# Mutations in a nanobody designed against a Xanthomonadaceae response regulator

Target, the response regulator or one domain of it: MGLDGKAVRVLLVEDEPTLMMVLEQAIAQVGYDVSKTAEDLPTALACAEEAAFDVAVLDVNLNGVESYPVADRLVELGVPFLFTTGLGANRLPDRFKGTPFLEKPFRLKEIAAALQSLRQELEVH

Starting nanobody (VHH): QVQLVESGGALVQPGGSLRLSCAASGFTKGYRRMRWYRQAPGKEREWVAGMISSGGFKSYEDSVKGRFTISRDDARNTVYLQMNSLKPEDTAVYYCNVLFRGDYWGQGTQVTVSS

In silico complex, binder last:
Amino acid sequence: MGLDGKAVRVLLVEDEPTLMMVLEQAIAQVGYDVSKTAEDLPTALACAEEAAFDVAVLDVNLNGVESYPVADRLVELGVPFLFTTGLGANRLPDRFKGTPFLEKPFRLKEIAAALQSLRQELEVH
Amino acid sequence: QVQLVESGGALVQPGGSLRLSCAASGFTKGYRRMRWYRQAPGKEREWVAGMISSGGFKSYEDSVKGRFTISRDDARNTVYLQMNSLKPEDTAVYYCNVLFRGDYWGQGTQVTVSS
Repeated sequence: MGLDGKAVRVLLVEDEPTLMMVLEQAIAQVGYDVSKTAEDLPTALACAEEAAFDVAVLDVNLNGVESYPVADRLVELGVPFLFTTGLGANRLPDRFKGTPFLEKPFRLKEIAAALQSLRQELEVH
Repeated sequence: QVQLVESGGALVQPGGSLRLSCAASGFTKGYRRMRWYRQAPGKEREWVAGMISSGGFKSYEDSVKGRFTISRDDARNTVYLQMNSLKPEDTAVYYCNVLFRGDYWGQGTQVTVSS
């Protein structure tokens, strides 16, 4: 699928407004479309149900509340996702161990590589 | 019908090596996320290693990092776990897991590390 006439659409979940803006720009720069954004858990859960995206980038911590309910829903929907985290992947629950992740801070080429991995999961269709 | 079949479990001495295999069948669209878990007697099942379908984003539980390597053979639809420098605490039933709209599990293969 990918860029067969349309960019892969991304749900971006991040609670820090400045980092949200930086991530939107970075994701667009590497060839993806940020089609949905959410800054808190209730909004992210609502976005997950709308199916207006192909992959997701989820901050683990949303204002002190963990995003795992969103990730659980994305697994049920078959939507590839990765976590961003400031505390490392060792803190993930066992059910999410092995999930692609980006440890903050990260560089443009790291997010590009991570998104390419998610894109490849779409191509397993 | 989806099936995951592990093989390669054995009795080995400390410091030895084993290669586990997980053969997949019944997946019409291939794997998504491939993982190995293990369960020692009287303990909860724990994650050991994982990777995505492309072979990227390989990750490992801290106690096995540097000793275990996850890999796949796309042509054979098979996932491997190479286990080196085995220790008695690695003794467990090892399970293959595929995550795609839920979890798919194999029946497990016994690894015993003992002199």

The site spanned target residues V75 to G78, the target loop from D94 to P100, and the target's C-terminal helix and tail. The nanobody met the first stretch with CDR3, the helix with CDR2 and the tail with CDR1, while its R35 and framework Y37 hydrogen-bonded to the loop backbone. Numbering is sequential along each chain and follows no antibody scheme. Residues belong to the binder unless assigned to the target.

All structures and binding outcomes were predicted by computer modelling of the interface, and none was measured.

## Round 1

The first mutations, R to N at position 32 (CDR1) and R to M at position 101 (CDR3), made the nanobody less likely to bind, by the model. R101 had hydrogen-bonded to the backbone of target L77 and rested against target G78. Methionine, whose side chain cannot donate that bond, lay against target E76 instead. Position 32 was marginal in both designs, making the lost bond the more plausible cause.

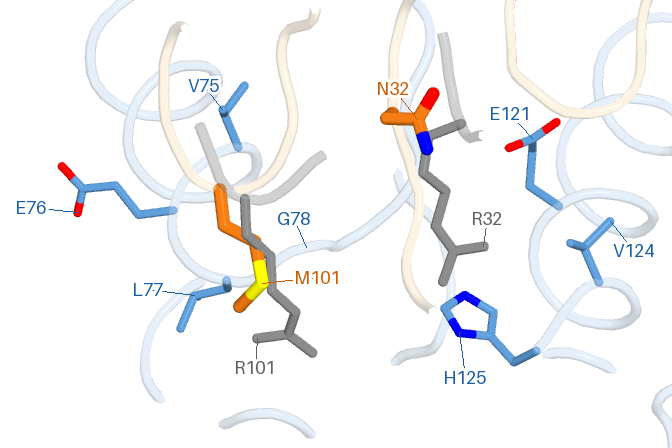
R to M at position 101 and R to N at position 32, with old side chains gray, new ones orange, and target residues including L77, G78 and E121 blue. The close-ups each come from a single predicted structure, whose polar contacts are dashed; the text follows the consensus of the predictions, so the two can differ.

## Round 2

With F to Y at position 57 (CDR2) and R to G at position 101, predicted binding became far less likely than for the starting design. The more polar ring kept target P100 but left target A114 and S117 for T99. Glycine gave up the bond to target L77 and may have loosened CDR3. Either mutation could have been responsible.

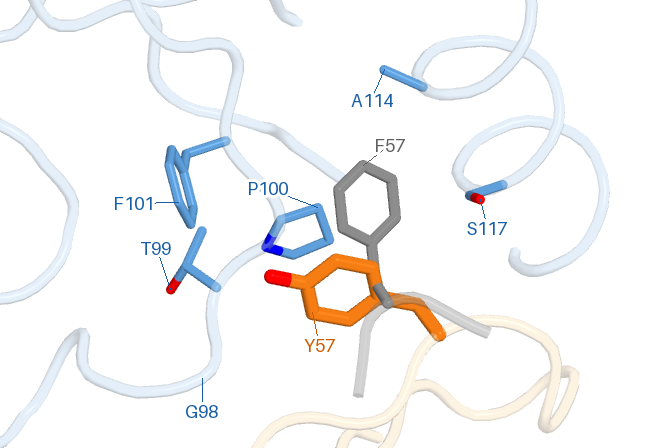
F to Y at position 57, with target T99, P100, A114 and S117.

## Round 3

Two CDR1 mutations, K to L at position 29 and Y to F at position 31, left the design far less likely to bind, by the model. K29 had lain against target H125, while Y31 had no stable partner. The variant could not be placed reliably, so contacts offered no explanation. The starting design remained the current lead.

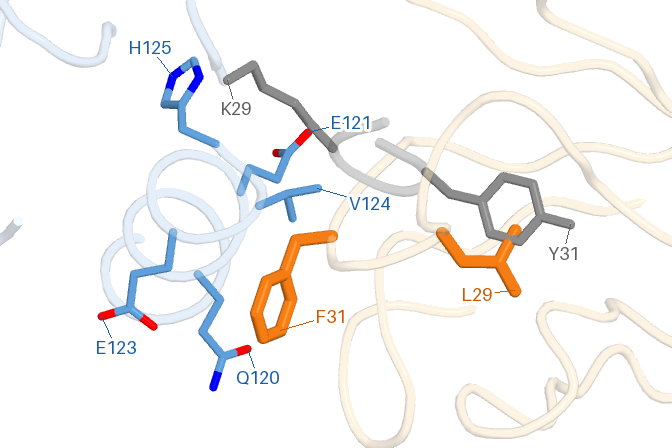
Y to F at position 31 and K to L at position 29, laid onto the earlier design's pose near target E121, V124 and H125.

## Round 4

Y to F at position 31, now paired with D to E at position 103 (CDR3), gave a design that the model found more likely to bind. Unlike the tyrosine, F31 settled against target G78, V79, P80 and E121, suggesting that a ring without a hydroxyl suited this partly nonpolar patch. Position 103 had no lasting contact before or after. The result cast suspicion on L29 in round 3, although neither round isolated a mutation. This variant became the current lead.

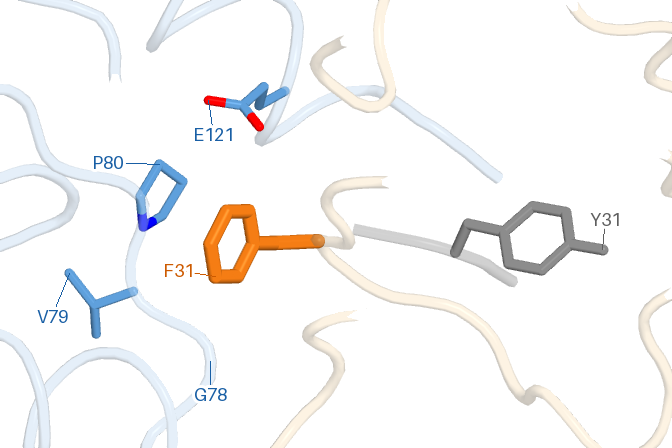
Y to F at position 31, with the old binder laid onto the new pose beside target G78, V79, P80 and E121.

## Round 5

R to Q at position 33 (CDR1) and S to Y at position 54 (CDR2) lowered the predicted likelihood of binding. In the current lead, R33 bonded to the backbone of target F81, touched target P100 and formed a salt bridge with target E121. Glutamine hydrogen-bonded to target T99 instead. Y54 stayed on target E121 but exchanged target Q120 for V124. The two effects could not be separated, and neither mutation was kept.

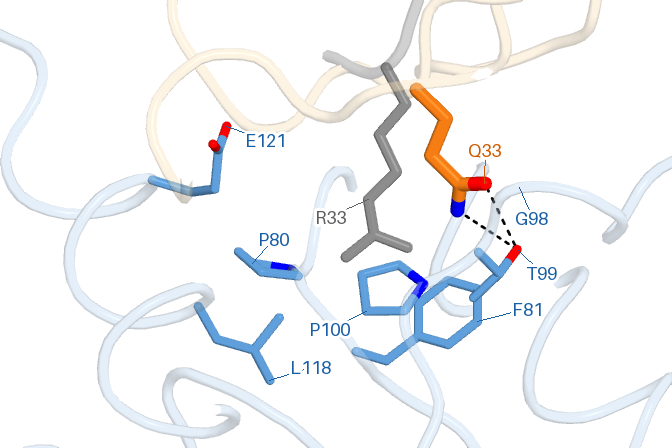
R to Q at position 33, with target F81, T99, P100 and E121.

## Round 6

After R to I at position 33 and G to R at position 102 (CDR3), the nanobody was more likely to bind, by the model. Isoleucine also surrendered the arginine's contacts and rested on target T99, showing that the salt bridge was dispensable. F31 gained target F81 while losing target G78, and the S54 backbone bonded to target E121, perhaps because the smaller residue made room. Position 102 still only grazed target V75. Both mutations joined the current lead.

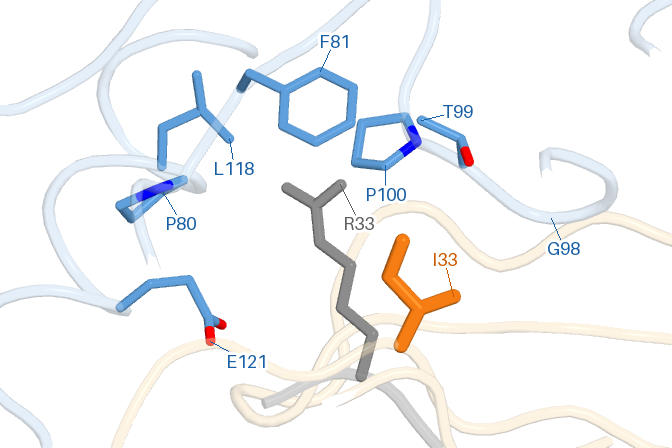
R to I at position 33, with target F81, T99, P100 and E121.

## Round 7

K to S at position 29 and S to L at position 53 (CDR2) left predicted binding about as likely as before. S29 kept target H125 but lost target V124, which L53 picked up. Position 53 still bonded to target E121, now through its backbone, so the exchanges may have balanced. The current lead was retained.

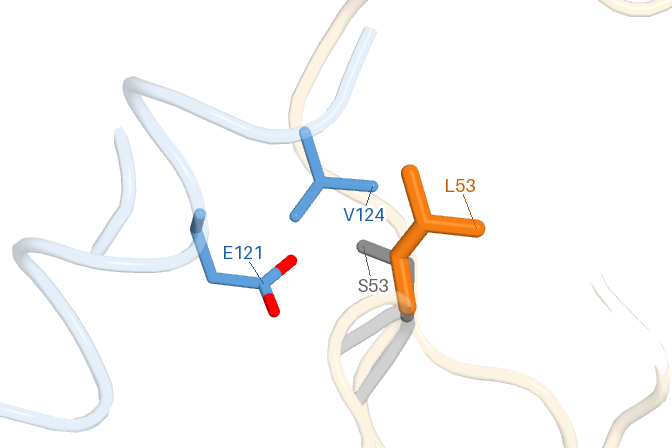
S to L at position 53, beside target E121 and V124.

## Round 8

Combining K to S at position 29 with I to T at position 52 (CDR2) made little difference to the modelled likelihood of binding. Threonine kept target P100 and added a hydrogen bond to target E121. That bond may have offset lost packing, since position 52 left target S117 and F57 left target A114 and S117. Neither mutation was adopted.

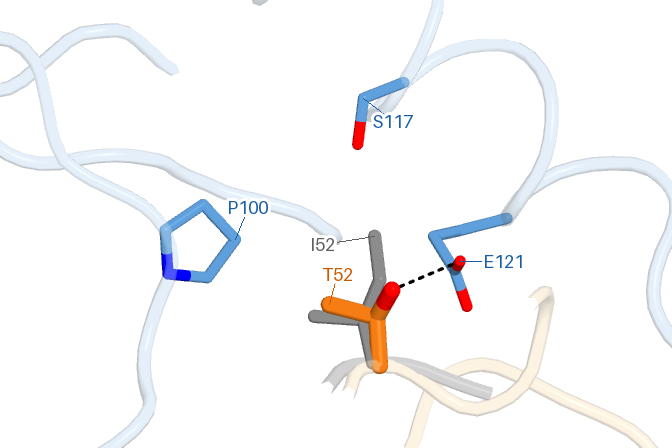
I to T at position 52, with target P100, S117 and E121.

## Round 9

A variant with S to G at position 53 and F to D at position 57 was far less likely to bind, by the model. F57 had covered target P100, A114, S117 and L118, whereas aspartate reached only the proline. Because G53 preserved a bond to target E121, the likelier cause was a short, charged side chain on a largely hydrophobic surface.

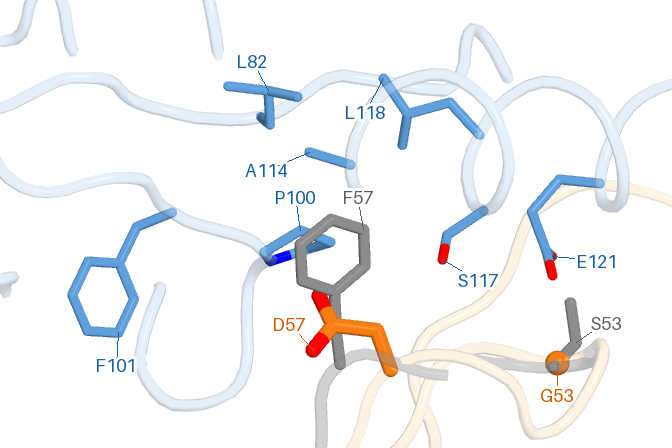
F to D at position 57 and S to G at position 53, with target P100, A114, L118 and E121.

## Round 10

F to P at position 31 and R to L at position 35, both in CDR1, sharply reduced the predicted likelihood of binding. Proline lost the ring's contacts with target V79 and F81. Leucine touched target R95 but could not replace the arginine's hydrogen bonds to the backbone of target R95 and K97. Each mutation removed a plausible anchor, and both were discarded.

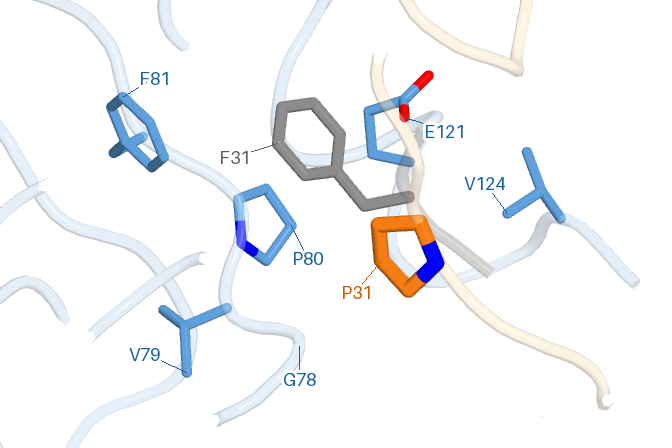
F to P at position 31, with target V79, P80, F81 and E121.

## Round 11

With I to T at position 52 and F to W at position 57, the design was about as likely to bind as the current lead, by the model. T52 again bonded to target E121. Tryptophan held target P100, A114 and S117 and traded target L118 for F101, suggesting that this surface could accept a larger hydrophobic ring. The pair was not carried forward.

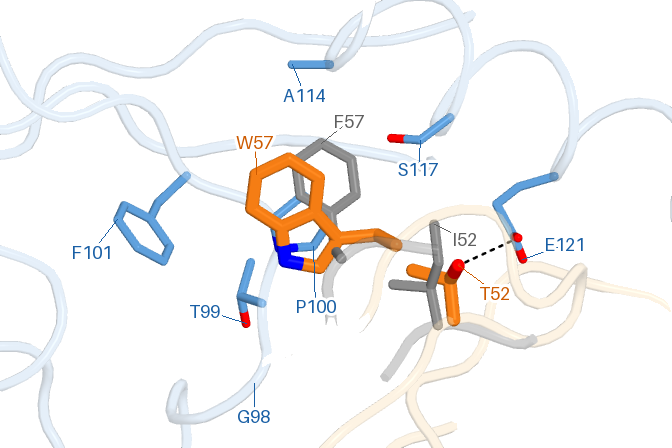
F to W at position 57 and I to T at position 52, with target P100, F101, S117 and E121.

## Round 12

S to T at position 54 and L to Y at position 99 (CDR3) made binding less likely in the model. Threonine preserved both of the serine's bonds to target E121. Tyrosine kept the leucine's contact with target V75, reached target R95 and F96, and bonded to target D72. These added contacts did not explain the decline, though the bulky ring may have fitted awkwardly.

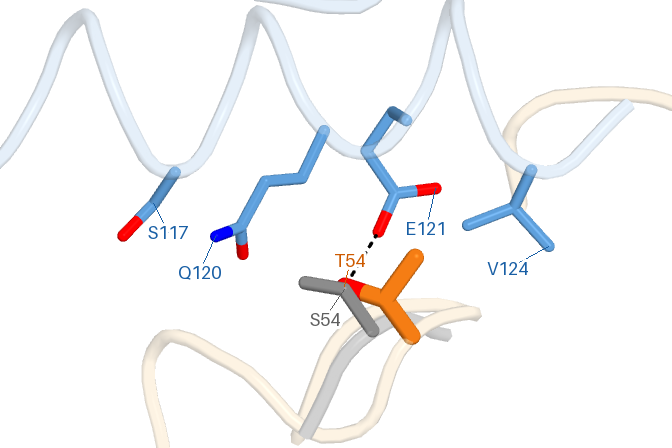
S to T at position 54, with target S117, Q120, E121 and V124.

## Round 13

The neighbouring mutations I to F at position 52 and S to R at position 53 yielded a design predicted to be less likely to bind. F52 added target L118 to the isoleucine's contacts. R53 abandoned target E121 for target V124 and the backbone of target H125. Crowding at position 52 or the lost glutamate bond could have contributed.

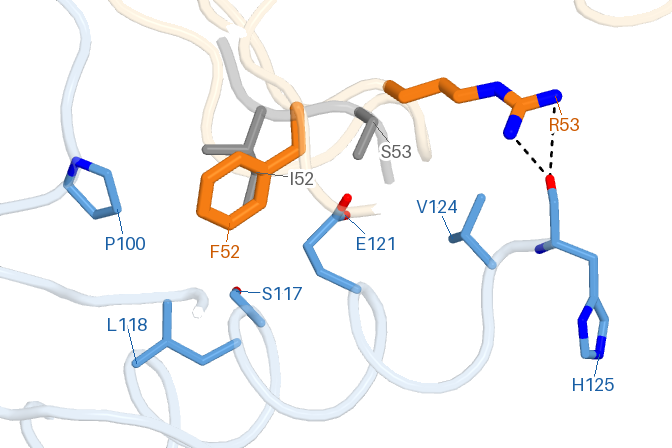
I to F at position 52 and S to R at position 53, with target L118, E121, V124 and H125.

## Round 14

S to L at position 53 with F to N at position 100 (CDR3) left the computed likelihood of binding essentially unchanged. L53 behaved as in round 7, and neither residue at position 100 engaged the target consistently. F31 gained target G78 and P100, possibly compensating as F57 withdrew from target A114 and S117. The current lead stood.

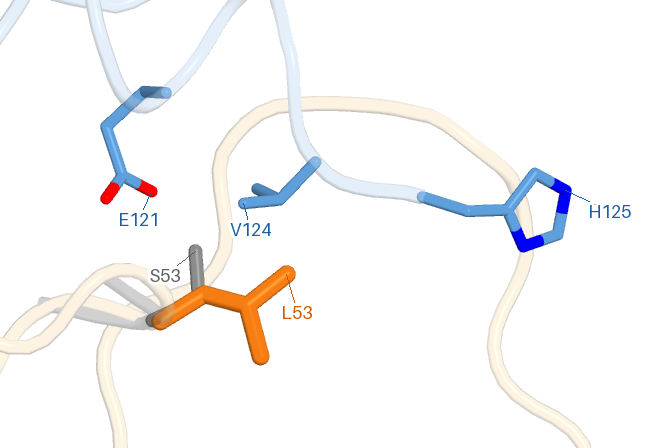
S to L at position 53, with target E121, V124 and H125.

## Round 15

I to Y at position 52 and L to E at position 99 made the nanobody far less likely to bind, by the model. Y52 reached target L118, as F52 had, but F31 lost target V79, P80 and F81. Glutamate placed a charge against the nonpolar target V75. Both the displaced F31 and this chemical mismatch were plausible costs.

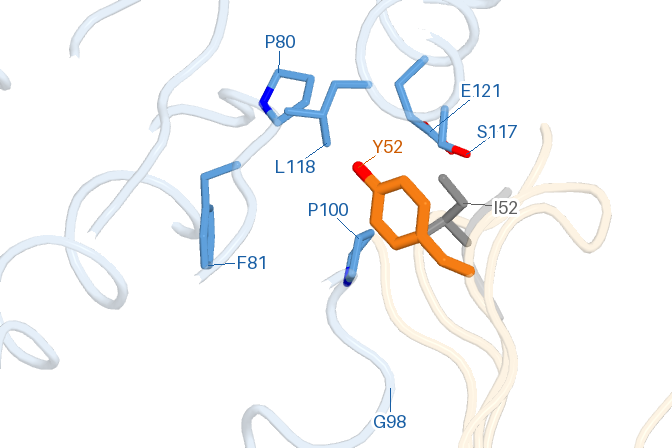
I to Y at position 52, with target P80, F81, P100 and L118.

## Round 16

For L to I at position 99 and R to I at position 102, the model found binding about equally likely. I99 maintained the contact with target V75, as might be expected of a similarly sized aliphatic residue. I102 lost only the arginine's glancing approach to the same valine. Neither mutation was retained.

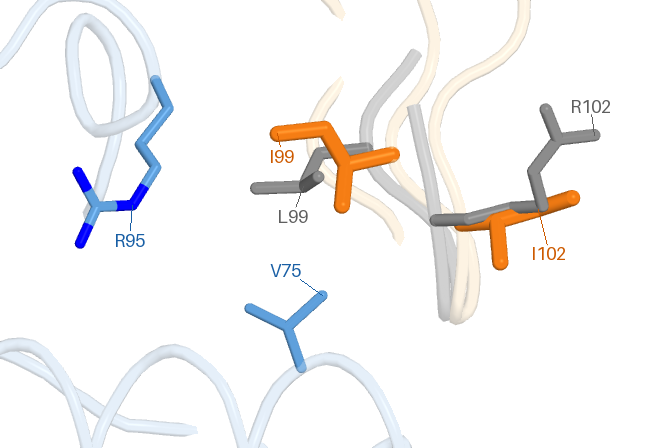
L to I at position 99 and R to I at position 102, with target V75 and R95.

## Round 17

I to L at position 33 and S to A at position 59 (CDR2) had no clear effect on the predicted likelihood of binding. Leucine kept target T99 and added target G98, which S59 had only brushed, and A59 made no stable contact. Either aliphatic residue seemed acceptable at position 33, and the current lead was unchanged.

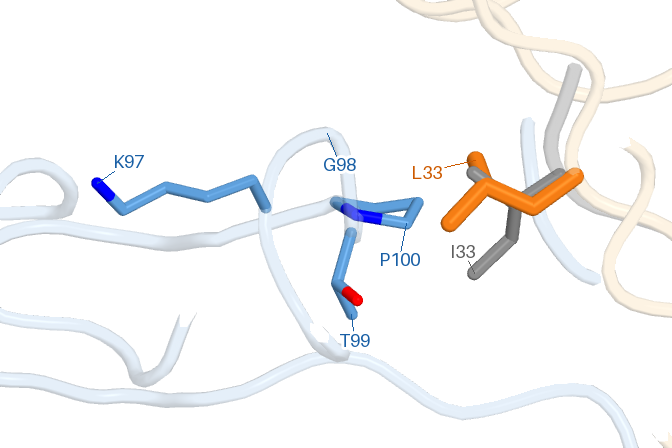
I to L at position 33, along target K97, G98, T99 and P100.

## Round 18

With G to L at position 50 (CDR2) and L to V at position 99, binding was far less likely, by the model. No reliable arrangement of the complex emerged. G50 had sat just within reach of target G98, so leucine may have obstructed that loop's approach. Valine might also have reached target V75 less well, but neither idea could be checked against new contacts.

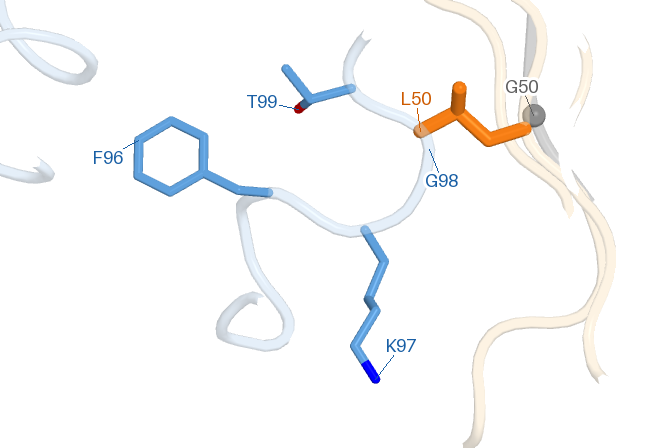
G to L at position 50, laid onto the earlier design's pose beside target F96, K97, G98 and T99.

## The best design

The round 6 design was the best overall and was far more likely to bind than the starting nanobody, by the model. It carried Y to F at position 31, R to I at position 33, G to R at position 102 and D to E at position 103, and its interface was predicted with confidence.

Final sequence: QVQLVESGGALVQPGGSLRLSCAASGFTKGFRIMRWYRQAPGKEREWVAGMISSGGFKSYEDSVKGRFTISRDDARNTVYLQMNSLKPEDTAVYYCNVLFRREYWGQGTQVTVSS

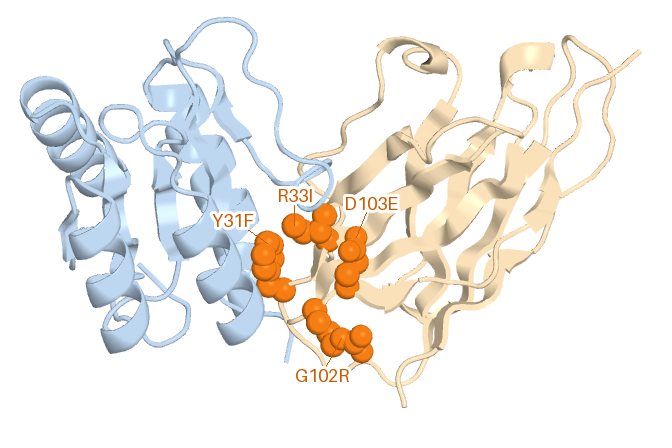
The whole final complex, with the target pale blue, the binder pale orange and side chains that differ from the start as orange spheres.

## What this target wants from a binder

The predictions favored hydrophobic side chains sized to their patches: phenylalanine at position 31 on target V79 to F81, isoleucine or leucine at 33 on target T99, phenylalanine or tryptophan at 57 between target P100 and the final helix, and leucine or isoleucine at 99 on target V75. Position 52 accepted isoleucine or threonine.

Hydrogen bonds surrounded this packing. R35 and Y37 engaged the backbone of target D94, R95 and K97, with W47 resting on the same loop. R101 bonded to the backbone of target E76, and S53 and S54 held target E121. Positions 100, 102 and 103 made little direct contact.

Because mutations came in pairs, individual preferences remained inferences. The predictions disfavored variants with acidic residues at 57 or 99, aromatic rings at 52 or 99, proline at 31, bulk at 50, or a replacement for R35 or R101. Extra contacts alone did not make predicted binding more likely.